Antibody Fv design against a VRR-NUC domain protein

The target is a VRR-NUC domain protein, or possibly one domain of it, and the binder is an antibody Fv.

Target sequence: MIKQRNKKGLLEYYLADQPKATSKQKSRLEKYEQKDLNFHCKHQFPEHYDSCFHIVNESGKSGSAQYGAELNARGRKPGVPDWFVMVPIGKYHGLIVELKREYKKDGRPTPAEIIFMQRQESLGYKCIIAYGFRAALIAINDYLTDNID

Starting design: VH: DVQLQESGPSLVKPSQTLSLTCSVTGDPRFILYWSWIRKFPGNRLEYMGYVDIFDDTYYNPSLKSRISITRDTSKNQYYLDLNSVTTEDTATYYCANGPHKYWGQGTLVTVSA VL: DIVLTQSPATLSVTPGNSVSLSCRASQSVDNKLHWYQQKSHESPRLLIKFASRLLSGIPSRFSGSGSGTDFTLSINSVETEDFGMYFCQQNYIDPVTFGGGTKLEIK

Predicted starting complex, target first:
Amino acid sequence: MIKQRNKKGLLEYYLADQPKATSKQKSRLEKYEQKDLNFHCKHQFPEHYDSCFHIVNESGKSGSAQYGAELNARGRKPGVPDWFVMVPIGKYHGLIVELKREYKKDGRPTPAEIIFMQRQESLGYKCIIAYGFRAALIAINDYLTDNID
Amino acid sequence: DVQLQESGPSLVKPSQTLSLTCSVTGDPRFILYWSWIRKFPGNRLEYMGYVDIFDDTYYNPSLKSRISITRDTSKNQYYLDLNSVTTEDTATYYCANGPHKYWGQGTLVTVSA
Amino acid sequence: DIVLTQSPATLSVTPGNSVSLSCRASQSVDNKLHWYQQKSHESPRLLIKFASRLLSGIPSRFSGSGSGTDFTLSINSVETEDFGMYFCQQNYIDPVTFGGGTKLEIK
């Protein structure tokens, strides 16, 4: 597992066996990573599981402009990460995880996601970009055991 | 709290396989991977490798293909196999959790004819 | 592999005095440097993580400093229970490596 800050100052977790940018290998879709993360959080952190939230922020493939406008009217914001851990640890008020596909080449955080996370770090939250559910689970465990620095 | 205990033979002959078990008791839910570390005569520590809850492994290149670390989730046990041992593998063997906060008591293994 | 060089190999001290133990890395390990104590017939005990973060339950007379290649463990007013071996360990670059240790003994 690689744990490094990126050029934008945000901490990233990813598996060391990353394919080259030109590779045709593809990692599975983010929704499968989300399902596995939820399953493992429930079993590994049962006392904190009810404080862990997935934020549904996508309109889906069939989302209409009218439906998207409705969600925005209800407070949906661009760049909100998918996973929140509302458990304060040390100096941090909570953990925010942007869950991506396992291969970095298959998806990077958007500028809106980066801006959101940088803002939340300035407000006292910890933000981590995790490539795949295994990376995310390790990041959550490191946070909950006070092993983030 | 978590408690770890190593078990296995204290004497192994050269060329044989050294096999150890780490038994875990208590609540291991915040422990995602398990390491083996050994201490040679003269107080030199060597990190051997780990196995995680996904059965993914990392092995120290110094041990090459001689090492295997596995687990049995139903028994909460973690295993070390070190093949083709020599007298230079004589050491105290420890199991530990990933960030090495919890350690077993250690077991001395002597490799001798 | 990253080599961690600890100095001195042995440090003799009278209880009540303060000491500093050195760990030097062959290349930068950022702050991924951790300190352990091992007393006779005991397992290693993690004292300090990330160069300077003291674990819960460790006496406040212990402190750590440094980053990159040069790290120091300090013990203010050494007590008799502090005698034993001290190891540094890095987990910045695989494989994880340990220093050769410093033996803290009564003068």

The site spans helical surface around H40, Q44 and F133 to T145, the acidic tail from D146 to D149, and the N-terminal residues. Binder residues carry VH or VL and are numbered sequentially along each chain; unprefixed residues are the target's. All structures and binding outcomes here are computed, not measured. Each variant is compared with the reference, the best design so far, initially the starting design.

The first variant combines VH L32A, F54I and P99K with VL N31L and is a poorer predicted binder. VH L32 lies against Q44, L137, I138 and N141, whereas alanine reaches only N141, and VH I54 loses the phenylalanine's contact with L137. VL L31 gives up a hydrogen bond to D149. VH K99 pairs with D142 but sits near the like-charged K3. Thinner hydrophobic packing plausibly contributes.

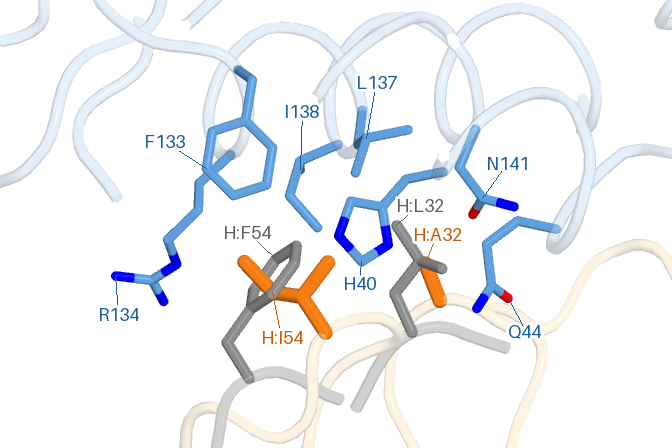
VH F54I and L32A near Q44, F133 and L137, with old side chains gray, new ones orange and target residues blue. Throughout, dashed lines are the polar contacts of just the one model drawn; the discussion ignores those that don't recur across predictions.

VH D56W with VL N31E is predicted to be neutral. In CDR-H2, tryptophan trades a salt bridge with R134 for packing on L15 and R134. In CDR-L1, the bond to D149 goes, while VL K32 gains one to the K3 backbone. Gains and losses may cancel.

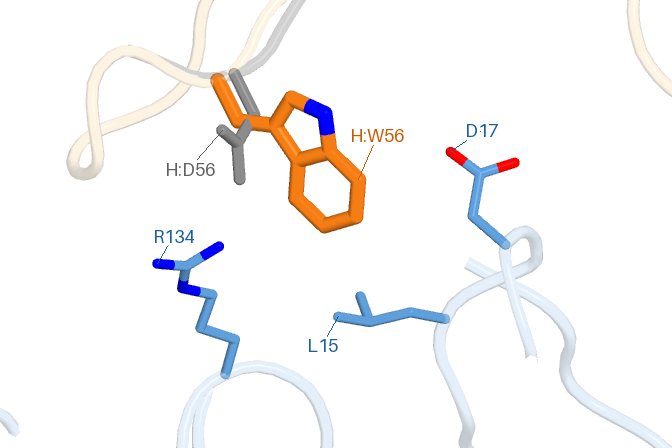
VH D56W beside L15, D17 and R134.

VH Y50H and D56T with VL F50I and R53H are expected to hurt badly. No reliable complex emerges, so only the former contacts can guide interpretation. In CDR-L2, VL F50 rests on N147 and D149, and VL R53 binds D146 and the tail backbone. Histidine, shorter and mostly uncharged, probably suits this acidic tail less well.

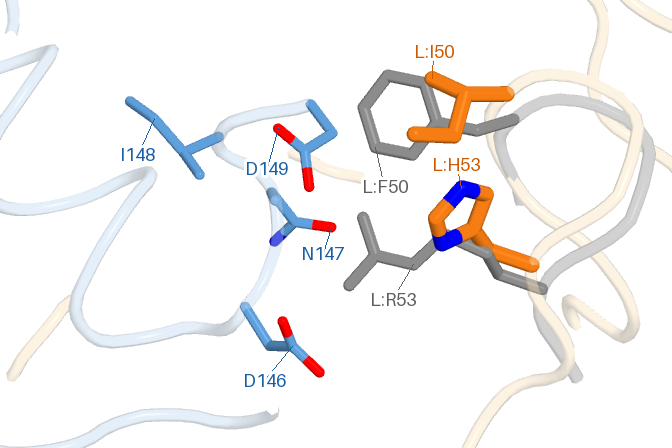
VL F50I and R53H beside the target's D146 to D149.

VH R29G and F30Y with VL F50Y and R53N give a much poorer predicted binder, with no dependable pose. The substitutions remove the arginines that pair with E47 and D146 and add hydroxyls to rings packed against the target. Any of these could matter.

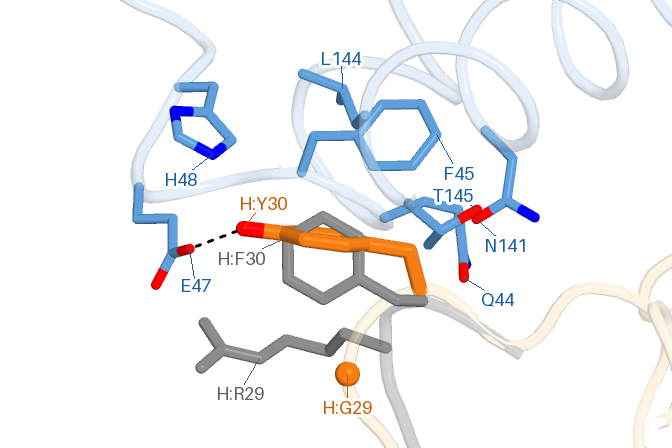
VH F30Y and R29G near F45, E47, H48 and T145.

VH L32F with VL F50L is predicted to be strongly deleterious, and the model cannot place the Fv confidently. Phenylalanine may crowd the leucine's space beside L137 and I138, while VL L50 offers the tail no flat ring.

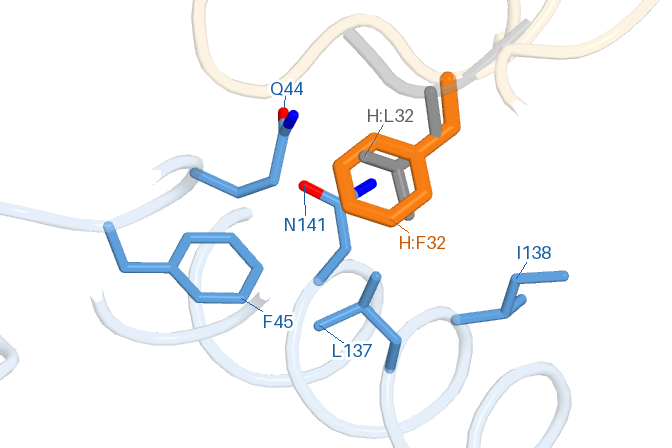
VH L32F among Q44, F45, L137, I138 and N141.

VH F30G with P99S is expected to help and becomes the reference. The CDR-H1 phenylalanine packs on F45, E47, H48, L144 and T145, and its backbone bonds to N141. Glycine instead hydrogen-bonds through its backbone to Q44, suggesting that the loop settles differently. In CDR-H3, serine only grazes N147, as proline does. Neither substitution is tested alone.

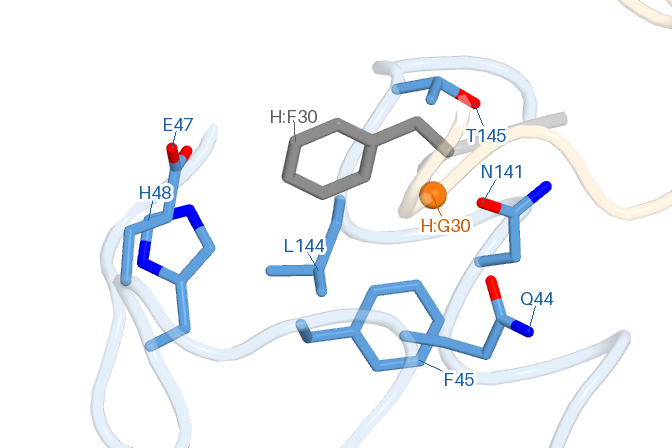
VH F30G near Q44, F45, H48 and N141.

VH G30Y, L32E and S99D with VL N31S are expected to hurt severely. The pose is uncertain, but putting a carboxylate where VH L32 meets L137 and I138 is a likely cost, since burying charge is unfavorable.

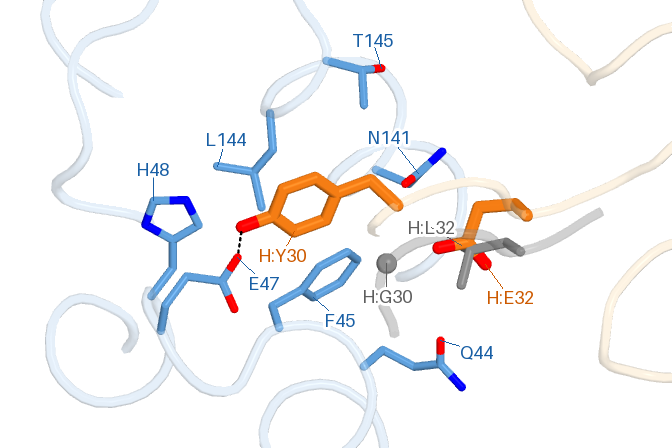
VH G30Y and L32E near Q44, F45 and N141.

A far poorer predicted binder results from VH P28F, L32G and F54N with VL F50L. No credible pose remains. VH L32 and F54 both cover L137, and glycine and asparagine would probably leave that hydrophobic surface poorly covered.

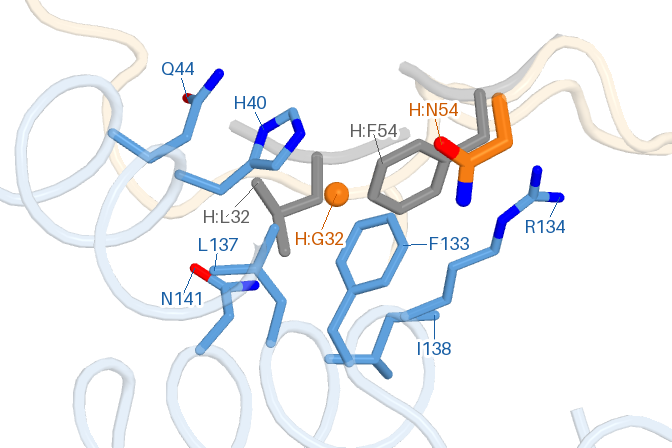
VH F54N and L32G near F133, L137 and I138, with the variant laid onto the earlier design's pose.

VH G30S with F54Y is predicted to be highly deleterious and yields no trustworthy complex. Serine could restrict the backbone that bonds to Q44, or the added hydroxyl could fit badly among H40, F133, R134 and L137. The two effects cannot be separated.

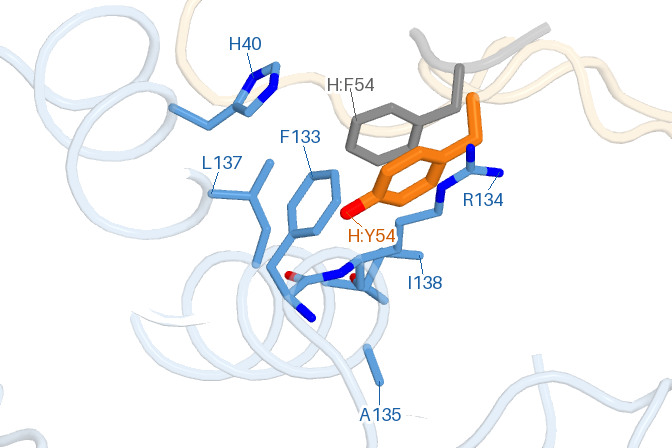
VH F54Y near H40, F133, R134 and L137, with the variant laid onto the earlier design's pose.

VH R29Q and L32I with VL F50Y and R53P are expected to hurt greatly, leaving the binding mode unresolved. Isoleucine keeps the hydrophobicity of VH L32 but changes its shape. Proline cannot reproduce the bonds from VL R53 to D146 and the I148 backbone.

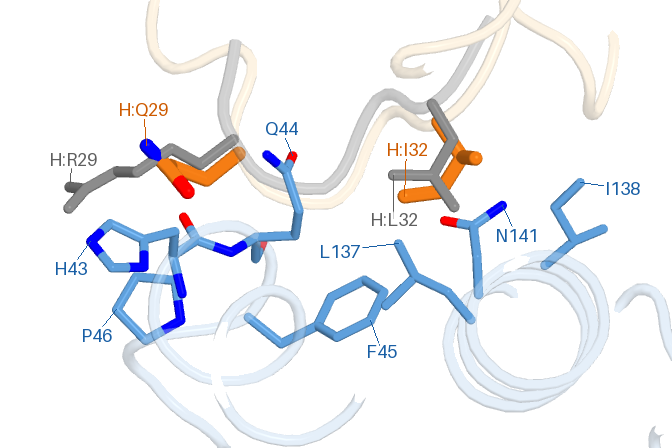
VH L32I and R29Q near Q44, P46 and L137.

VH L32Y, F54K and D56Q make a much poorer predicted binder, again without a settled pose. Lysine in place of the ring would bring positive charge toward R134 just as its salt-bridge partner, VH D56, is neutralized. Tyrosine may also be too bulky for the leucine's place.

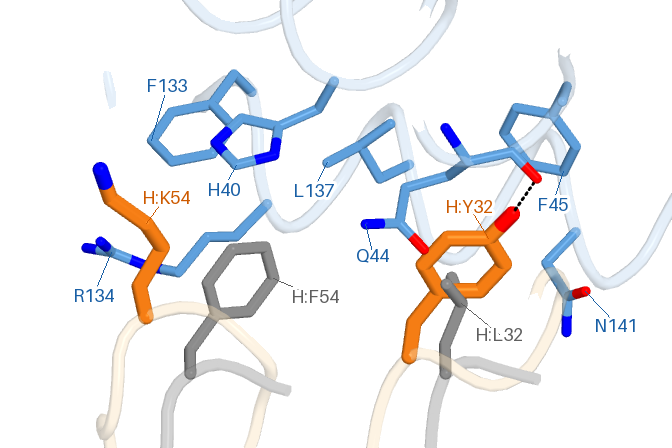
VH L32Y and F54K near Q44, R134 and L137.

VH G30F and S99P with VL D94N and V96P are predicted to be neutral. The restored phenylalanine packs on F45, H48, L144 and T145, VH R29 regains E47, and VL N94 brushes M1 and I2. Glycine at VH 30 therefore appears dispensable, at least alongside these CDR-L3 changes.

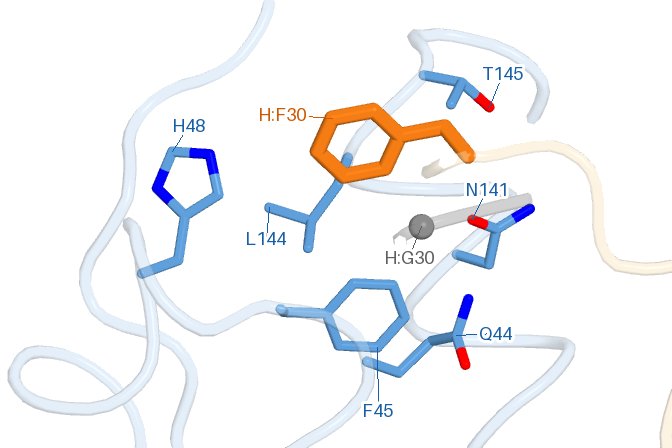
VH G30F beside F45, H48, L144 and T145.

VH G30H, L32S and D56Y with VL R53P are predicted to be severely deleterious. Without a reliable pose, likely explanations are the loss of leucine packing on the helix and of arginine bonding to the tail.

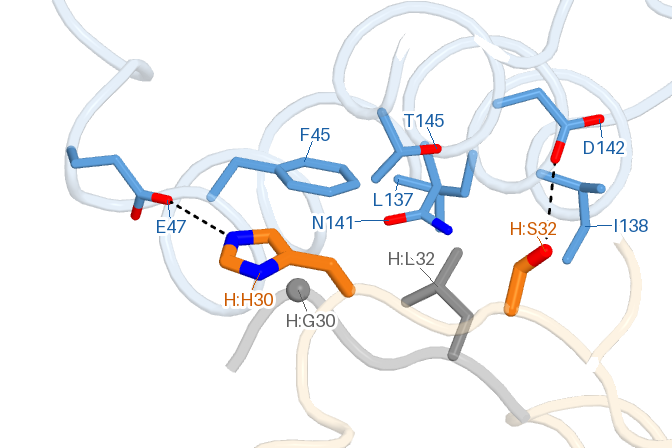
VH L32S and G30H near F45, L137, I138 and N141.

VH D55G with VL D94E and P95N gives a better predicted binder and the new reference. In CDR-L3, the longer VL E94 reaches I2, where aspartate has no stable contact, and VL I93 now packs on I2 and Q4. VH 55 and VL 95 stay off the target, so any contribution from them is presumably indirect, perhaps through loop shape.

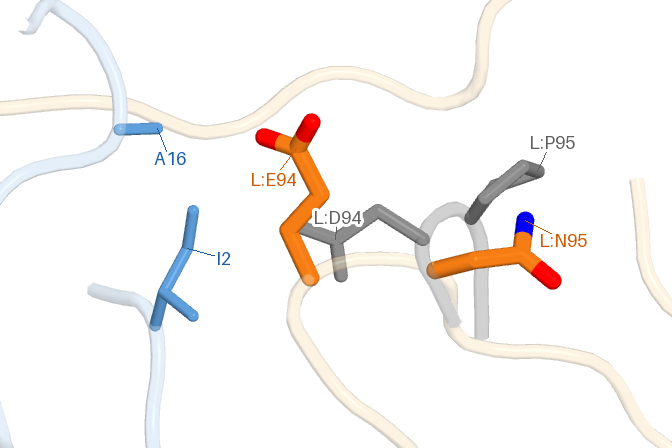
VL D94E and P95N with I2 and A16, the old binder laid onto the new pose.

VL D30E with L55E is expected to make little difference. VL D30 sits near the like-charged D149, whereas glutamate just touches R5. VL 55 makes no lasting contact in either form.

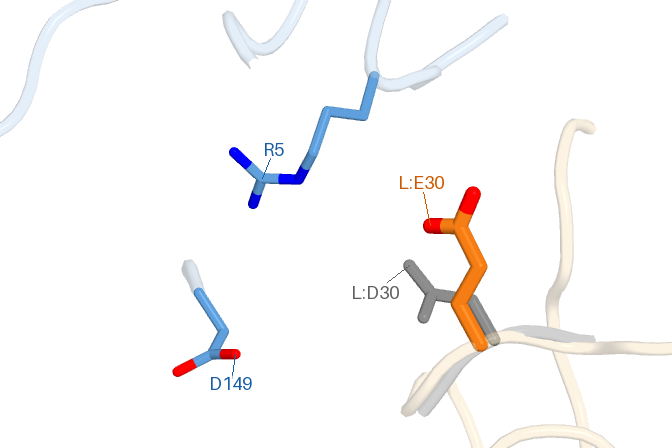
VL D30E with R5 and D149.

VH Y50W with VL K32L is expected to hurt. The tyrosine hydrogen-bonds to the M1 backbone, but tryptophan, lacking the hydroxyl, only skims M1. VL L32 loses the lysine's slight contact with K3, and VL I93 leaves I2 and Q4. A looser hold on the N-terminus may be responsible.

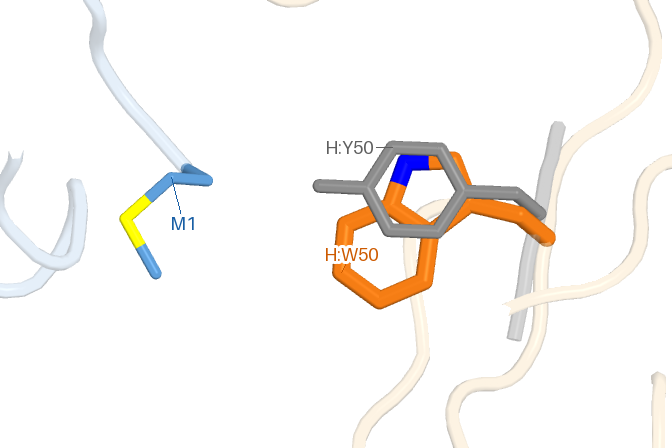
VH Y50W beside M1.

VH I31Q with VL D30E, L55E and I93T is predicted to be beneficial and becomes the reference. VH 31 shifts from grazing Q44 to grazing N141, and threonine gives up the VL I93 packing on I2 and Q4. Meanwhile VH L32 adds F45, and VH Y33 bonds to K3 and packs on I138. Since the glutamates alone are neutral in prediction, VH I31Q or VL I93T probably matters, though their own contacts do not explain the gain.

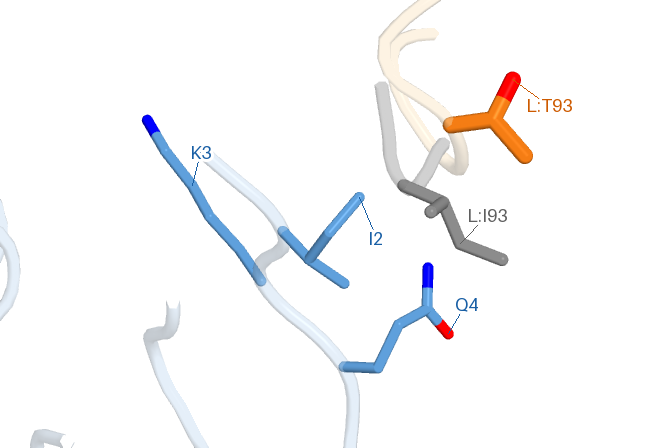
VL I93T beside I2, K3 and Q4.

This last variant is the best overall, a far better predicted binder than the start, with a confidently modelled interface. It carries VH F30G, I31Q, D55G and P99S, and VL D30E, L55E, I93T, D94E and P95N.

Final design: VH: DVQLQESGPSLVKPSQTLSLTCSVTGDPRGQLYWSWIRKFPGNRLEYMGYVDIFGDTYYNPSLKSRISITRDTSKNQYYLDLNSVTTEDTATYYCANGSHKYWGQGTLVTVSA VL: DIVLTQSPATLSVTPGNSVSLSCRASQSVENKLHWYQQKSHESPRLLIKFASRLESGIPSRFSGSGSGTDFTLSINSVETEDFGMYFCQQNYTENVTFGGGTKLEIK

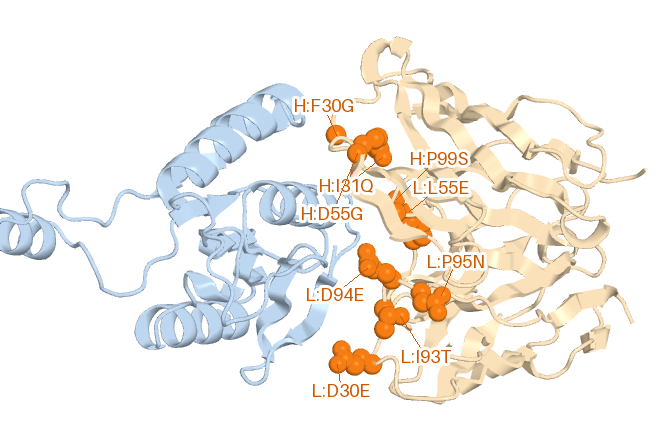
The final complex, with the target pale blue, the binder pale orange and side chains that differ from the start as orange spheres.

On this target, the predictions favor hydrophobic cover of the helical surface: leucine at VH 32 against L137 and I138, and phenylalanine at VH 54 against F133 and L137. At the acidic tail they favor phenylalanine at VL 50 and arginine at VL 53, supported by VL K49. Every variant altering VH L32, VH F54, VL F50 or VL R53 is a poorer predicted binder, although none changes just one position.

Around this core, the predictions favor hydrogen-bonding tyrosines at VH 33 and 50, and a glutamate at VL 94 that reaches M1 and I2. VH 30 accommodates glycine or phenylalanine, and VH 56 aspartate or tryptophan, in the combinations tried. They argue against shrinking, enlarging or charging the hydrophobic anchors, and against removing the positive charge facing D146 and D149. The predicted gains come from changes around those anchors while they stay intact.